Our target is an ABM domain-containing protein from Actinomycetota, and the sequence we have may be just one domain of it. The site we care about combines helices, neighboring strands and a few loop residues, and the binder is a nanobody.

Here is the target: MAVIETHTFRLRAGADEEAFLQTDKLVQTAFIANQPGFVRRTTARGIDREWIVIVLWRSDADATAAAAVPHDSVAAFAGFTEAVATKRYTTLD

And here is the starting nanobody: EVQLVESGGGLVQPGGSLRLSCAASGRTDSIDLMGWYRQAPGKGRELVAGIAVRVGKTGYADSVKGRFTISRDNAKNTLYLQMNSLRPEDTAVYYCAFADGRSASRWGGGWDYWGQGTLVTVSS

Computed backbone of the complex, before any changes:
Amino acid sequence: MAVIETHTFRLRAGADEEAFLQTDKLVQTAFIANQPGFVRRTTARGIDREWIVIVLWRSDADATAAAAVPHDSVAAFAGFTEAVATKRYTTLD
Amino acid sequence: EVQLVESGGGLVQPGGSLRLSCAASGRTDSIDLMGWYRQAPGKGRELVAGIAVRVGKTGYADSVKGRFTISRDNAKNTLYLQMNSLRPEDTAVYYCAFADGRSASRWGGGWDYWGQGTLVTVSS
Repeated sequence: MAVIETHTFRLRAGADEEAFLQTDKLVQTAFIANQPGFVRRTTARGIDREWIVIVLWRSDADATAAAAVPHDSVAAFAGFTEAVATKRYTTLD
Repeated sequence: EVQLVESGGGLVQPGGSLRLSCAASGRTDSIDLMGWYRQAPGKGRELVAGIAVRVGKTGYADSVKGRFTISRDNAKNTLYLQMNSLRPEDTAVYYCAFADGRSASRWGGGWDYWGQGTLVTVSS
């Protein structure tokens, strides 16, 4: 069954939003697009400095396997964020 | 919970080897991600090796690929990191971490359970 992962967060105080967006693009192009079972990834700006990244995976196993893979772009992305919350949902269609 | 205790850190010369151990206790039946993070002075914490246990997949950072091996002993509930051909840039506090795969964050959060860390120093 396909799964949706959500990652909500705020940018750290003083974070450069342009640099964050460049890093977010690098995660997409250098890492997540190459992971088995990746389907789609969307980054959205919320209100009150909140952000969300939504990732669709073909299966729960694919999402879990990707979480075990280190990558420098992911570490750099993490350096911009605080108050991170993650959730995973199974699709019904 | 899960409690994690690392051991095996120390001072080693460049080119040397160390084997880190992470003993786990508590309820581990929901854990399907295990890994080793490190944090060098002045840097953020980074994942260097991970196992997706139920899938049977391992991953390594490019900087350690070919030199480090992650493994586990399921009977002893212990995670290992064999570190060979050590370099000064491997100097860091190493942490083991476990996660329920549904809750692990790759984007800025750590995993659910963390050990206290063990220091590895690679120096002449």

Every structure and outcome you will meet is computed, and none comes from an assay. Numbering runs sequentially along each chain, not by an antibody scheme. Edits are always to the binder, and each step is made on, and compared with, the best design so far, which I call the incumbent.

We begin with G50A, in CDR2, where the glycine only grazes target A68. It is through this methyl group that the binder is modified, and its predicted affinity holds steady. The alanine rests against A68, while the binder's framework A61 loses touch with target P70. The gain and loss may cancel, and we keep the glycine.

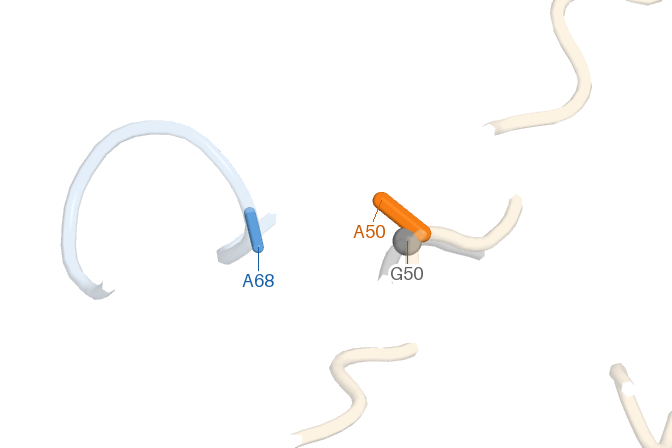
G50A beside target A68, with the old side chain gray, the new one orange and the target's residues blue. These views use one predicted model apiece and draw its polar contacts as dashes; the text follows the consensus of the predictions, so the two can differ.

Next is L33K+G101R. In CDR1, L33 lies against target T64, A67 and A68, and in CDR3, G101 makes a backbone hydrogen bond to target R88. For L33K+G101R, the computed call: worse. No reliable pose emerges, so we have no contacts to inspect. Lysine may dislike that largely nonpolar patch, or arginine may repel R88.

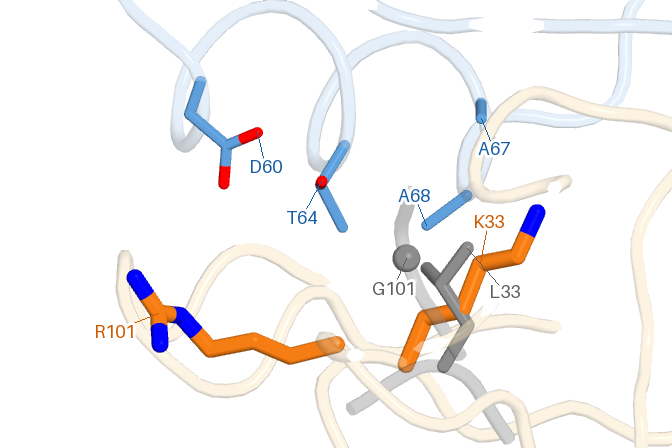
L33K+G101R, with target D60, T64, A67 and A68.

Now take L33F+R102N+S105R. The leucine has those same helical partners, while in CDR3, R102 brushes target D60, K87 and R88, and S105 brushes target V84 and T86. With these edits, predicted binding weakens sharply. The binder cannot be placed with confidence. Perhaps the ring is too bulky for the leucine's spot, but either companion edit could be responsible.

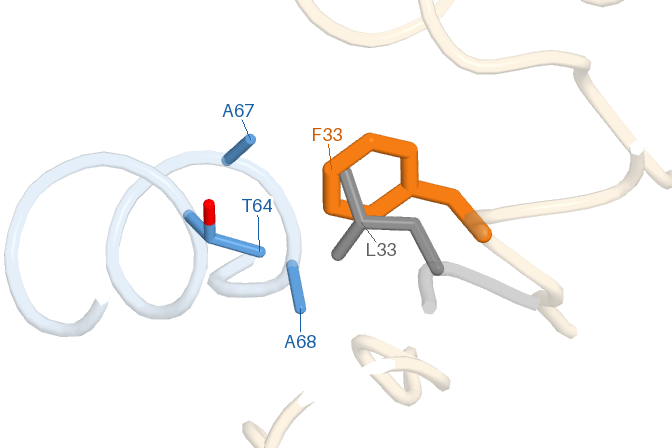
L33F, with target T64, A67 and A68.

G50D returns to the glycine that skims target A68. Modelled binding of the target after G50D deteriorates badly. There is no dependable pose, but I suspect that a carboxylate so near the target gives up water without finding a compensating partner.

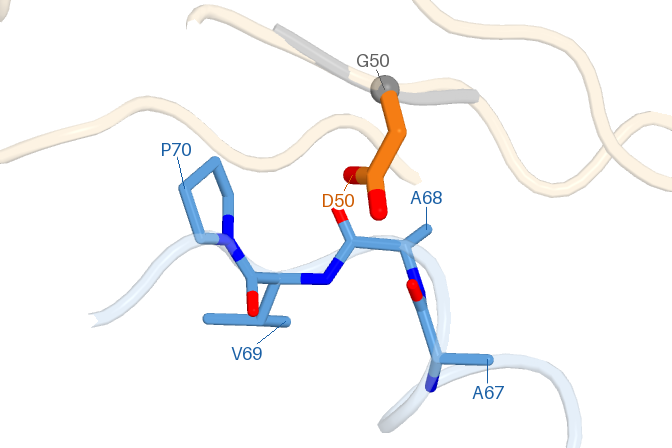
G50D laid onto the earlier pose, with target A67, A68, V69 and P70.

A52G removes a CDR2 methyl group that sits against target T64 and A65. Basically, A52G pushes predicted binding downward. The pose becomes uncertain. Glycine offers less surface and more backbone freedom, and either could be the cost.

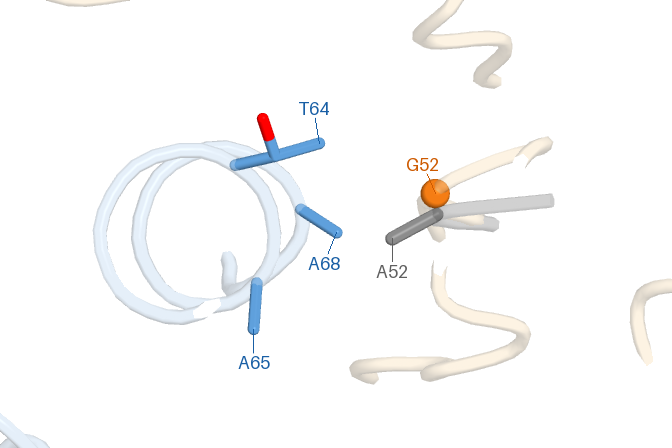
A52G, with target T64, A65 and A68.

G50S puts a small polar side chain where glycine just reaches target A68. It is through serine that the binder changes, and its computed affinity falls. The serine nestles against A68 and hydrogen-bonds to its backbone, but binder L33 loses target A67, and binder A61 loses target P70. Apparently a new hydrogen bond need not repay the packing it disturbs.

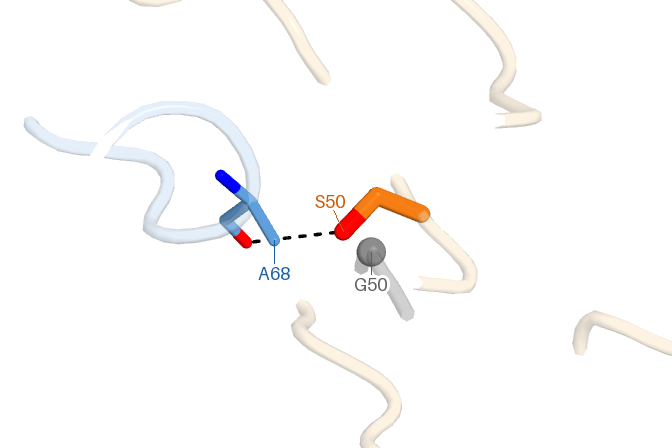
G50S beside target A68.

Consider L33Y+G101S+S103T. Recall that L33 covers target T64, A67 and A68, and G101 bonds to target R88; S103, in CDR3, lightly touches target T86. The predicted call on this trio: far worse. No trustworthy pose results. Every replacement of L33 has accompanied a loss, which suggests that leucine suits this helix, though none was made alone.

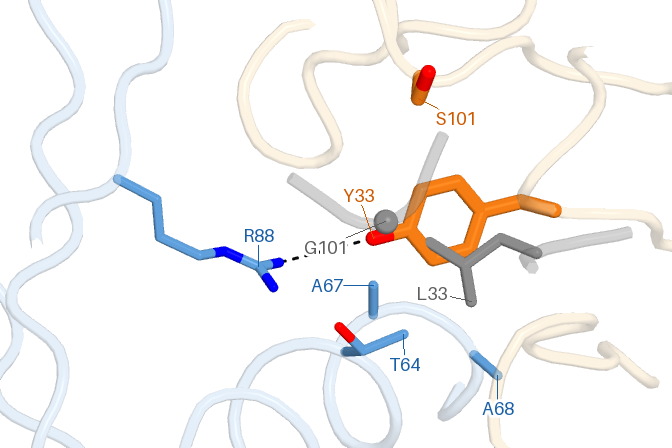
L33Y+G101S, with target T64, A67, A68 and R88.

R102M+R106M takes positive charge out of CDR3. R102 hardly engages target D60, K87 and R88, whereas R106 forms a salt bridge with target E5, leans on target A67 and sits near the like charge of R88. With both methionines, expected binding holds steady. M102 meets R88, M106 reaches target F31, I32, W57 and A67, and binder A104 gains a backbone hydrogen bond to R88. Nonpolar contact and less repulsion plausibly offset the lost salt bridge. The starting design remains the incumbent.

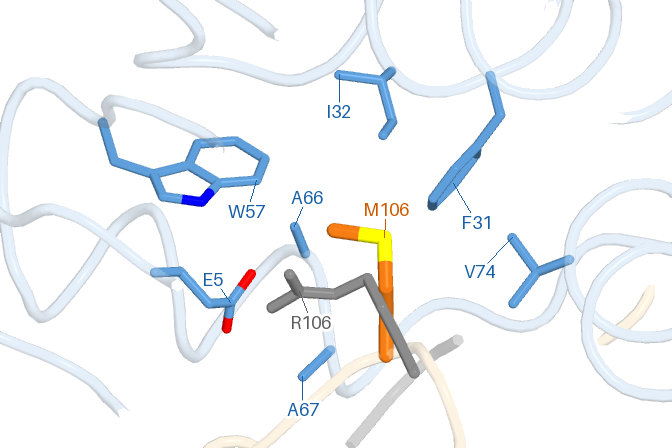
R106M, with target residues including E5, F31, I32, W57 and A67.

R106S+G108M changes that same salt-bridging arginine, along with a CDR3 glycine that grazes target A78 and V84. Predicted binding after this pair improves, and we have a new incumbent. S106 makes only glancing contacts, but M108 settles against target H7, F77 and V84. Framework L47 of the binder also picks up target A68, and binder A104 picks up target T86 and K87. Methionine probably fills a nonpolar space that glycine left empty, although this step cannot divide the credit.

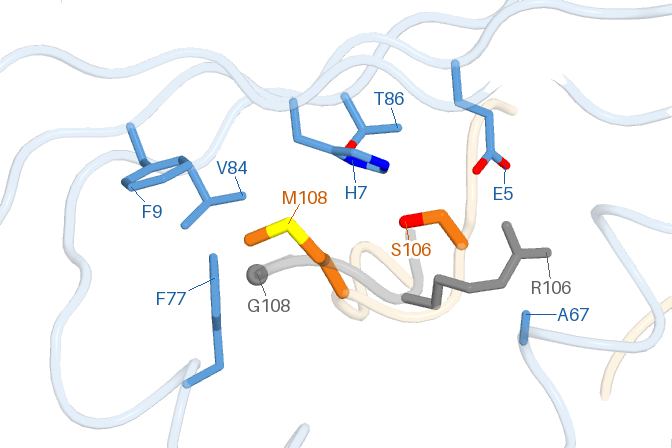
R106S+G108M, the old binder laid onto the new pose, with target residues including E5, H7, F77 and V84.

V55L lengthens a CDR2 side chain resting on the target's A61. Basically, V55L pushes modelled binding upward, and we carry it forward. Leucine keeps the same partner, while binder R54 gains packing against target D60 and A61, and binder W107 against target F77. The benefit may therefore be indirect, through better seating of other residues.

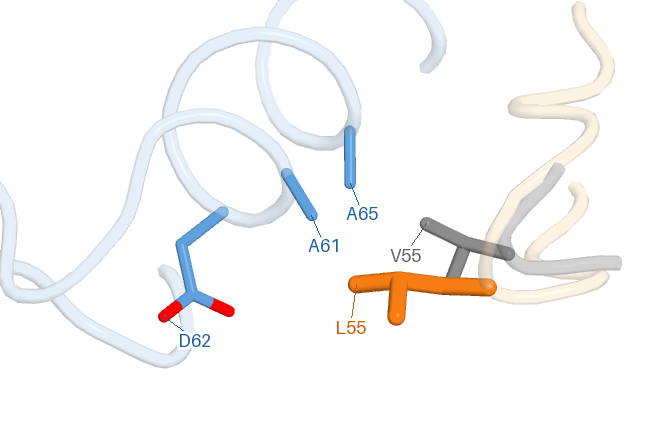
V55L, with target A61, D62 and A65.

R54E reverses a charge in CDR2. The arginine lies along target D60 and A61, forms a salt bridge with D60 and hydrogen-bonds to target T64, though it is also near target R88. It is through this reversal that the binder is altered, and its predicted affinity falls. Glutamate now faces the negative D60. Contacts elsewhere come and go, but turning attraction into repulsion is the simplest explanation.

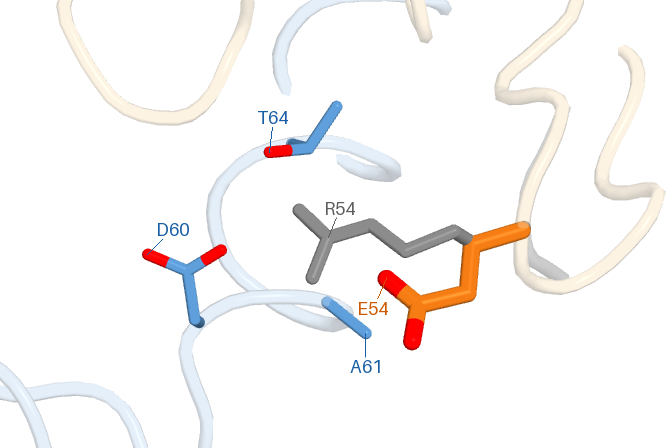
R54E, with target D60, A61 and T64.

A52S+A104W replaces alanines in CDR2 and CDR3, the former against target A65, the latter against target T86 and K87. The computed call here: far worse. Serine retains A65, which binder L55 now touches too, while the tryptophan merely skims target T86 and R88. The large ring may find no room to settle on that surface, though the serine could also contribute.

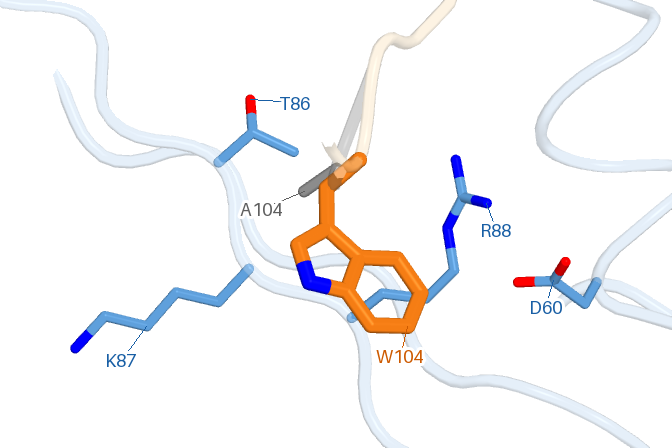
A104W, with target D60, T86, K87 and R88.

D32L swaps out a CDR1 aspartate that sits against target T64. Basically, D32L drives predicted binding steeply downward. Leucine scarcely reaches T64, and binder R54 loses both its hydrogen bond to T64 and its packing against target D60 and A61. My inference is that the aspartate helps hold that arginine in position.

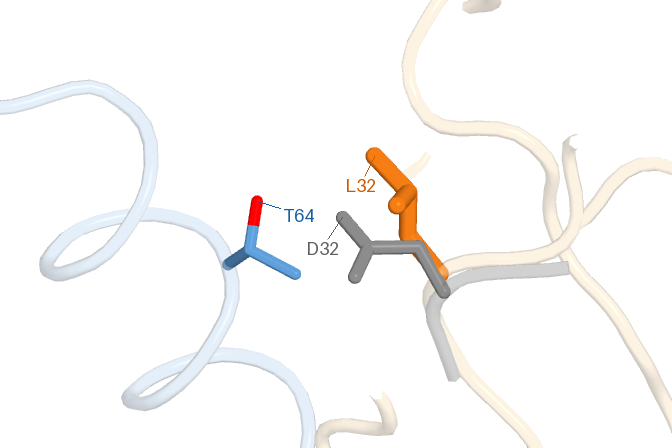
D32L beside target T64.

Now T28I+A99S+A104R. Neither T28 in CDR1 nor A99 in CDR3 has a lasting target contact, while A104 lies on target T86 and K87. With this combination, computed binding improves, and all three edits enter the incumbent. I28 and S99 still lack steady partners, R104 lies against target R88, and binder W107 gains target A66. Arginines can stack despite their charges, but these contacts do not tell us which edit helps.

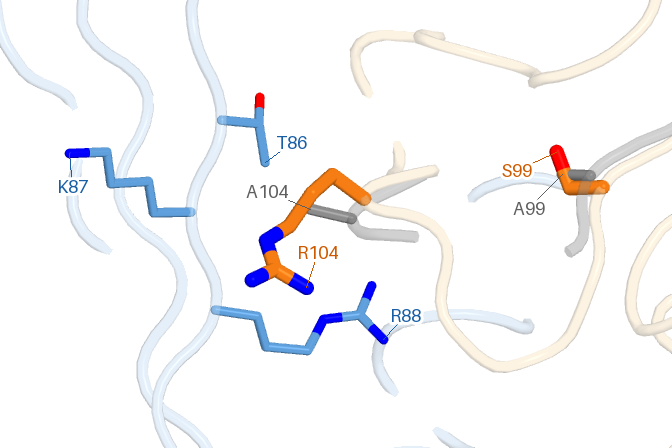
A104R+A99S, with target T86, K87 and R88.

M108G restores the original glycine where methionine touches target H7, F77 and V84. Expected binding of the target after this reversal deteriorates greatly. Glycine only brushes target V74. Amid other rearrangements, binder L47 loses target A68, and binder S105 loses its backbone hydrogen bond to target R88. Here the methionine is tested alone, and its packing appears to steady the wider interface.

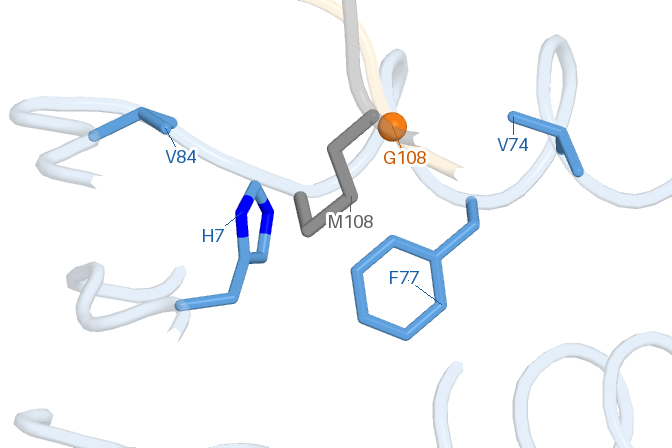
M108G, with target H7, V74, F77 and V84.

G50P+S105R alters the glycine at the edge of target A68 and the serine with that backbone bond to target R88. Basically, the pair sends predicted binding far downward. We get no convincing pose. Proline may distort the backbone, or arginine may crowd and repel R88.

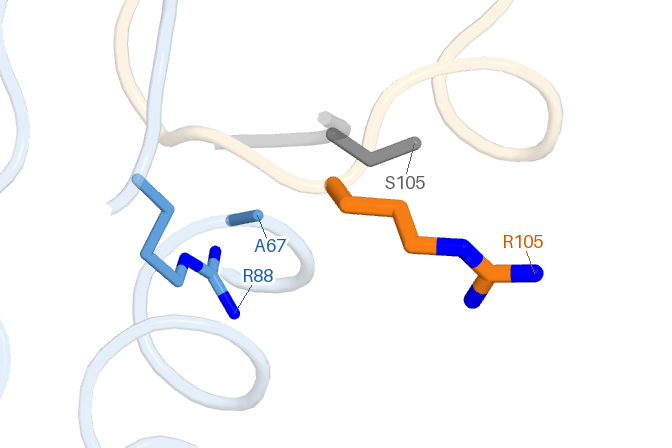
S105R, with target A67 and R88.

Then comes A52M+R104H+S106A. A52 contacts target A65, R104 contacts target R88, and S106 sits loosely among target residues including E5, H7 and A67. It is through this trio that the binder is modified, and its modelled affinity drops sharply. The placement is too uncertain to read contacts, though methionine could overfill the alanine's space against the helix.

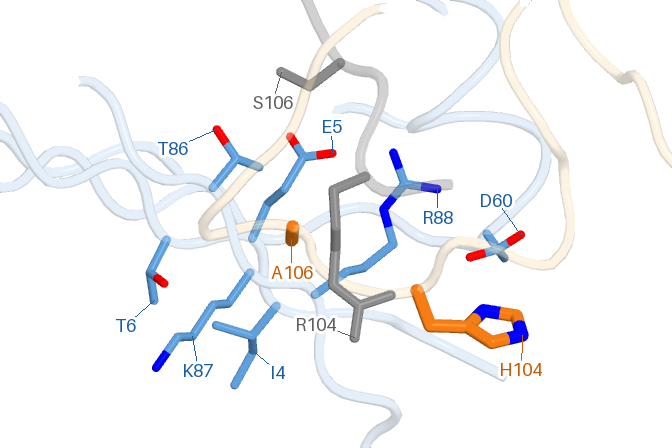
S106A+R104H laid onto the earlier pose, with target residues including E5, T86, K87 and R88.

In I28L+R104W+W111D, the isoleucine has no steady partner, the arginine leans on target R88, and W111 in CDR3 grazes target A67. The predicted call: far worse. The pose shifts, W104 lands on target H7, and neither L28 nor D111 holds a contact. Binder L47, R54 and S105 all give up interactions. The new tryptophan may pull the loop aside, or the old one may have supported its shape.

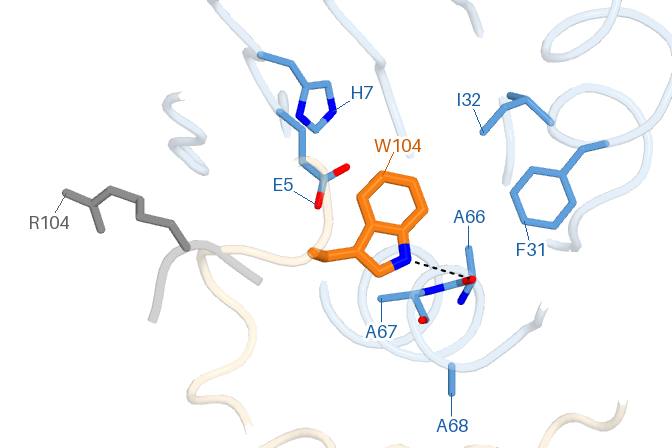
R104W, the old binder laid onto the new pose, with target residues including H7, F31, I32 and A67.

R104Q puts a neutral, polar side chain in place of the arginine lying against target R88. With R104Q, predicted binding holds steady, and the incumbent stays. Glutamine only skims target T86 and K87, so neither the positive charge nor the packing against R88 seems essential.

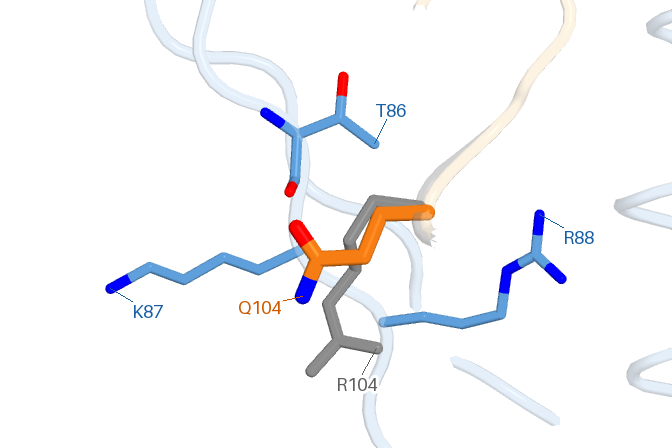
R104Q, with target T86, K87 and R88.

The best design overall, then, carries T28I+V55L+A99S+A104R+R106S+G108M. It is predicted to bind far better than the start, and its interface is modelled with confidence.

Here is its sequence: EVQLVESGGGLVQPGGSLRLSCAASGRIDSIDLMGWYRQAPGKGRELVAGIAVRLGKTGYADSVKGRFTISRDNAKNTLYLQMNSLRPEDTAVYYCAFSDGRSRSSWMGGWDYWGQGTLVTVSS

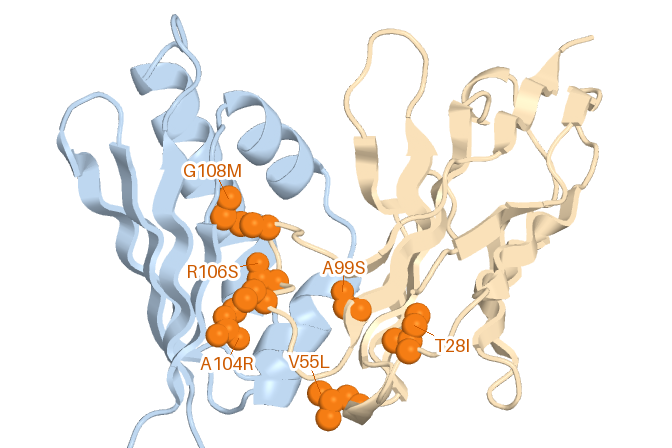
The whole final complex, target pale blue and binder pale orange, with side chains that differ from the start as orange spheres.

So what does this target want? The predictions favor large nonpolar side chains at binder positions 107 and 108. W107, which was never edited, hydrogen-bonds to target H7 and lies among target V27, F31, I32, A66, V74 and F77. Beside it, M108 covers target H7, F77 and V84, and removing that side chain is very costly. The salt bridge from position 106 to target E5 appears dispensable when packing is gained nearby.

Along the target's helix from D60 to A68, the predictions favor compact aliphatic contacts: binder leucines at 33 and 55 and alanine at 52, with framework L47 and A61 reaching target P70 just beyond. They also favor arginine at 54, paired with target D60 and apparently supported by the binder's D32. Near target R88, the binder keeps a backbone hydrogen bond from S105, and position 104 accepts arginine or glutamine.

As for what to avoid, the predictions argue against serine or aspartate at 50, where glycine or alanine will do, and against glycine at 52, glutamate at 54 and leucine at 32. Aromatic rings or lysine at 33, tryptophan at 104 and arginine at 105 also look unpromising, with the caution that we only see them in company with other edits.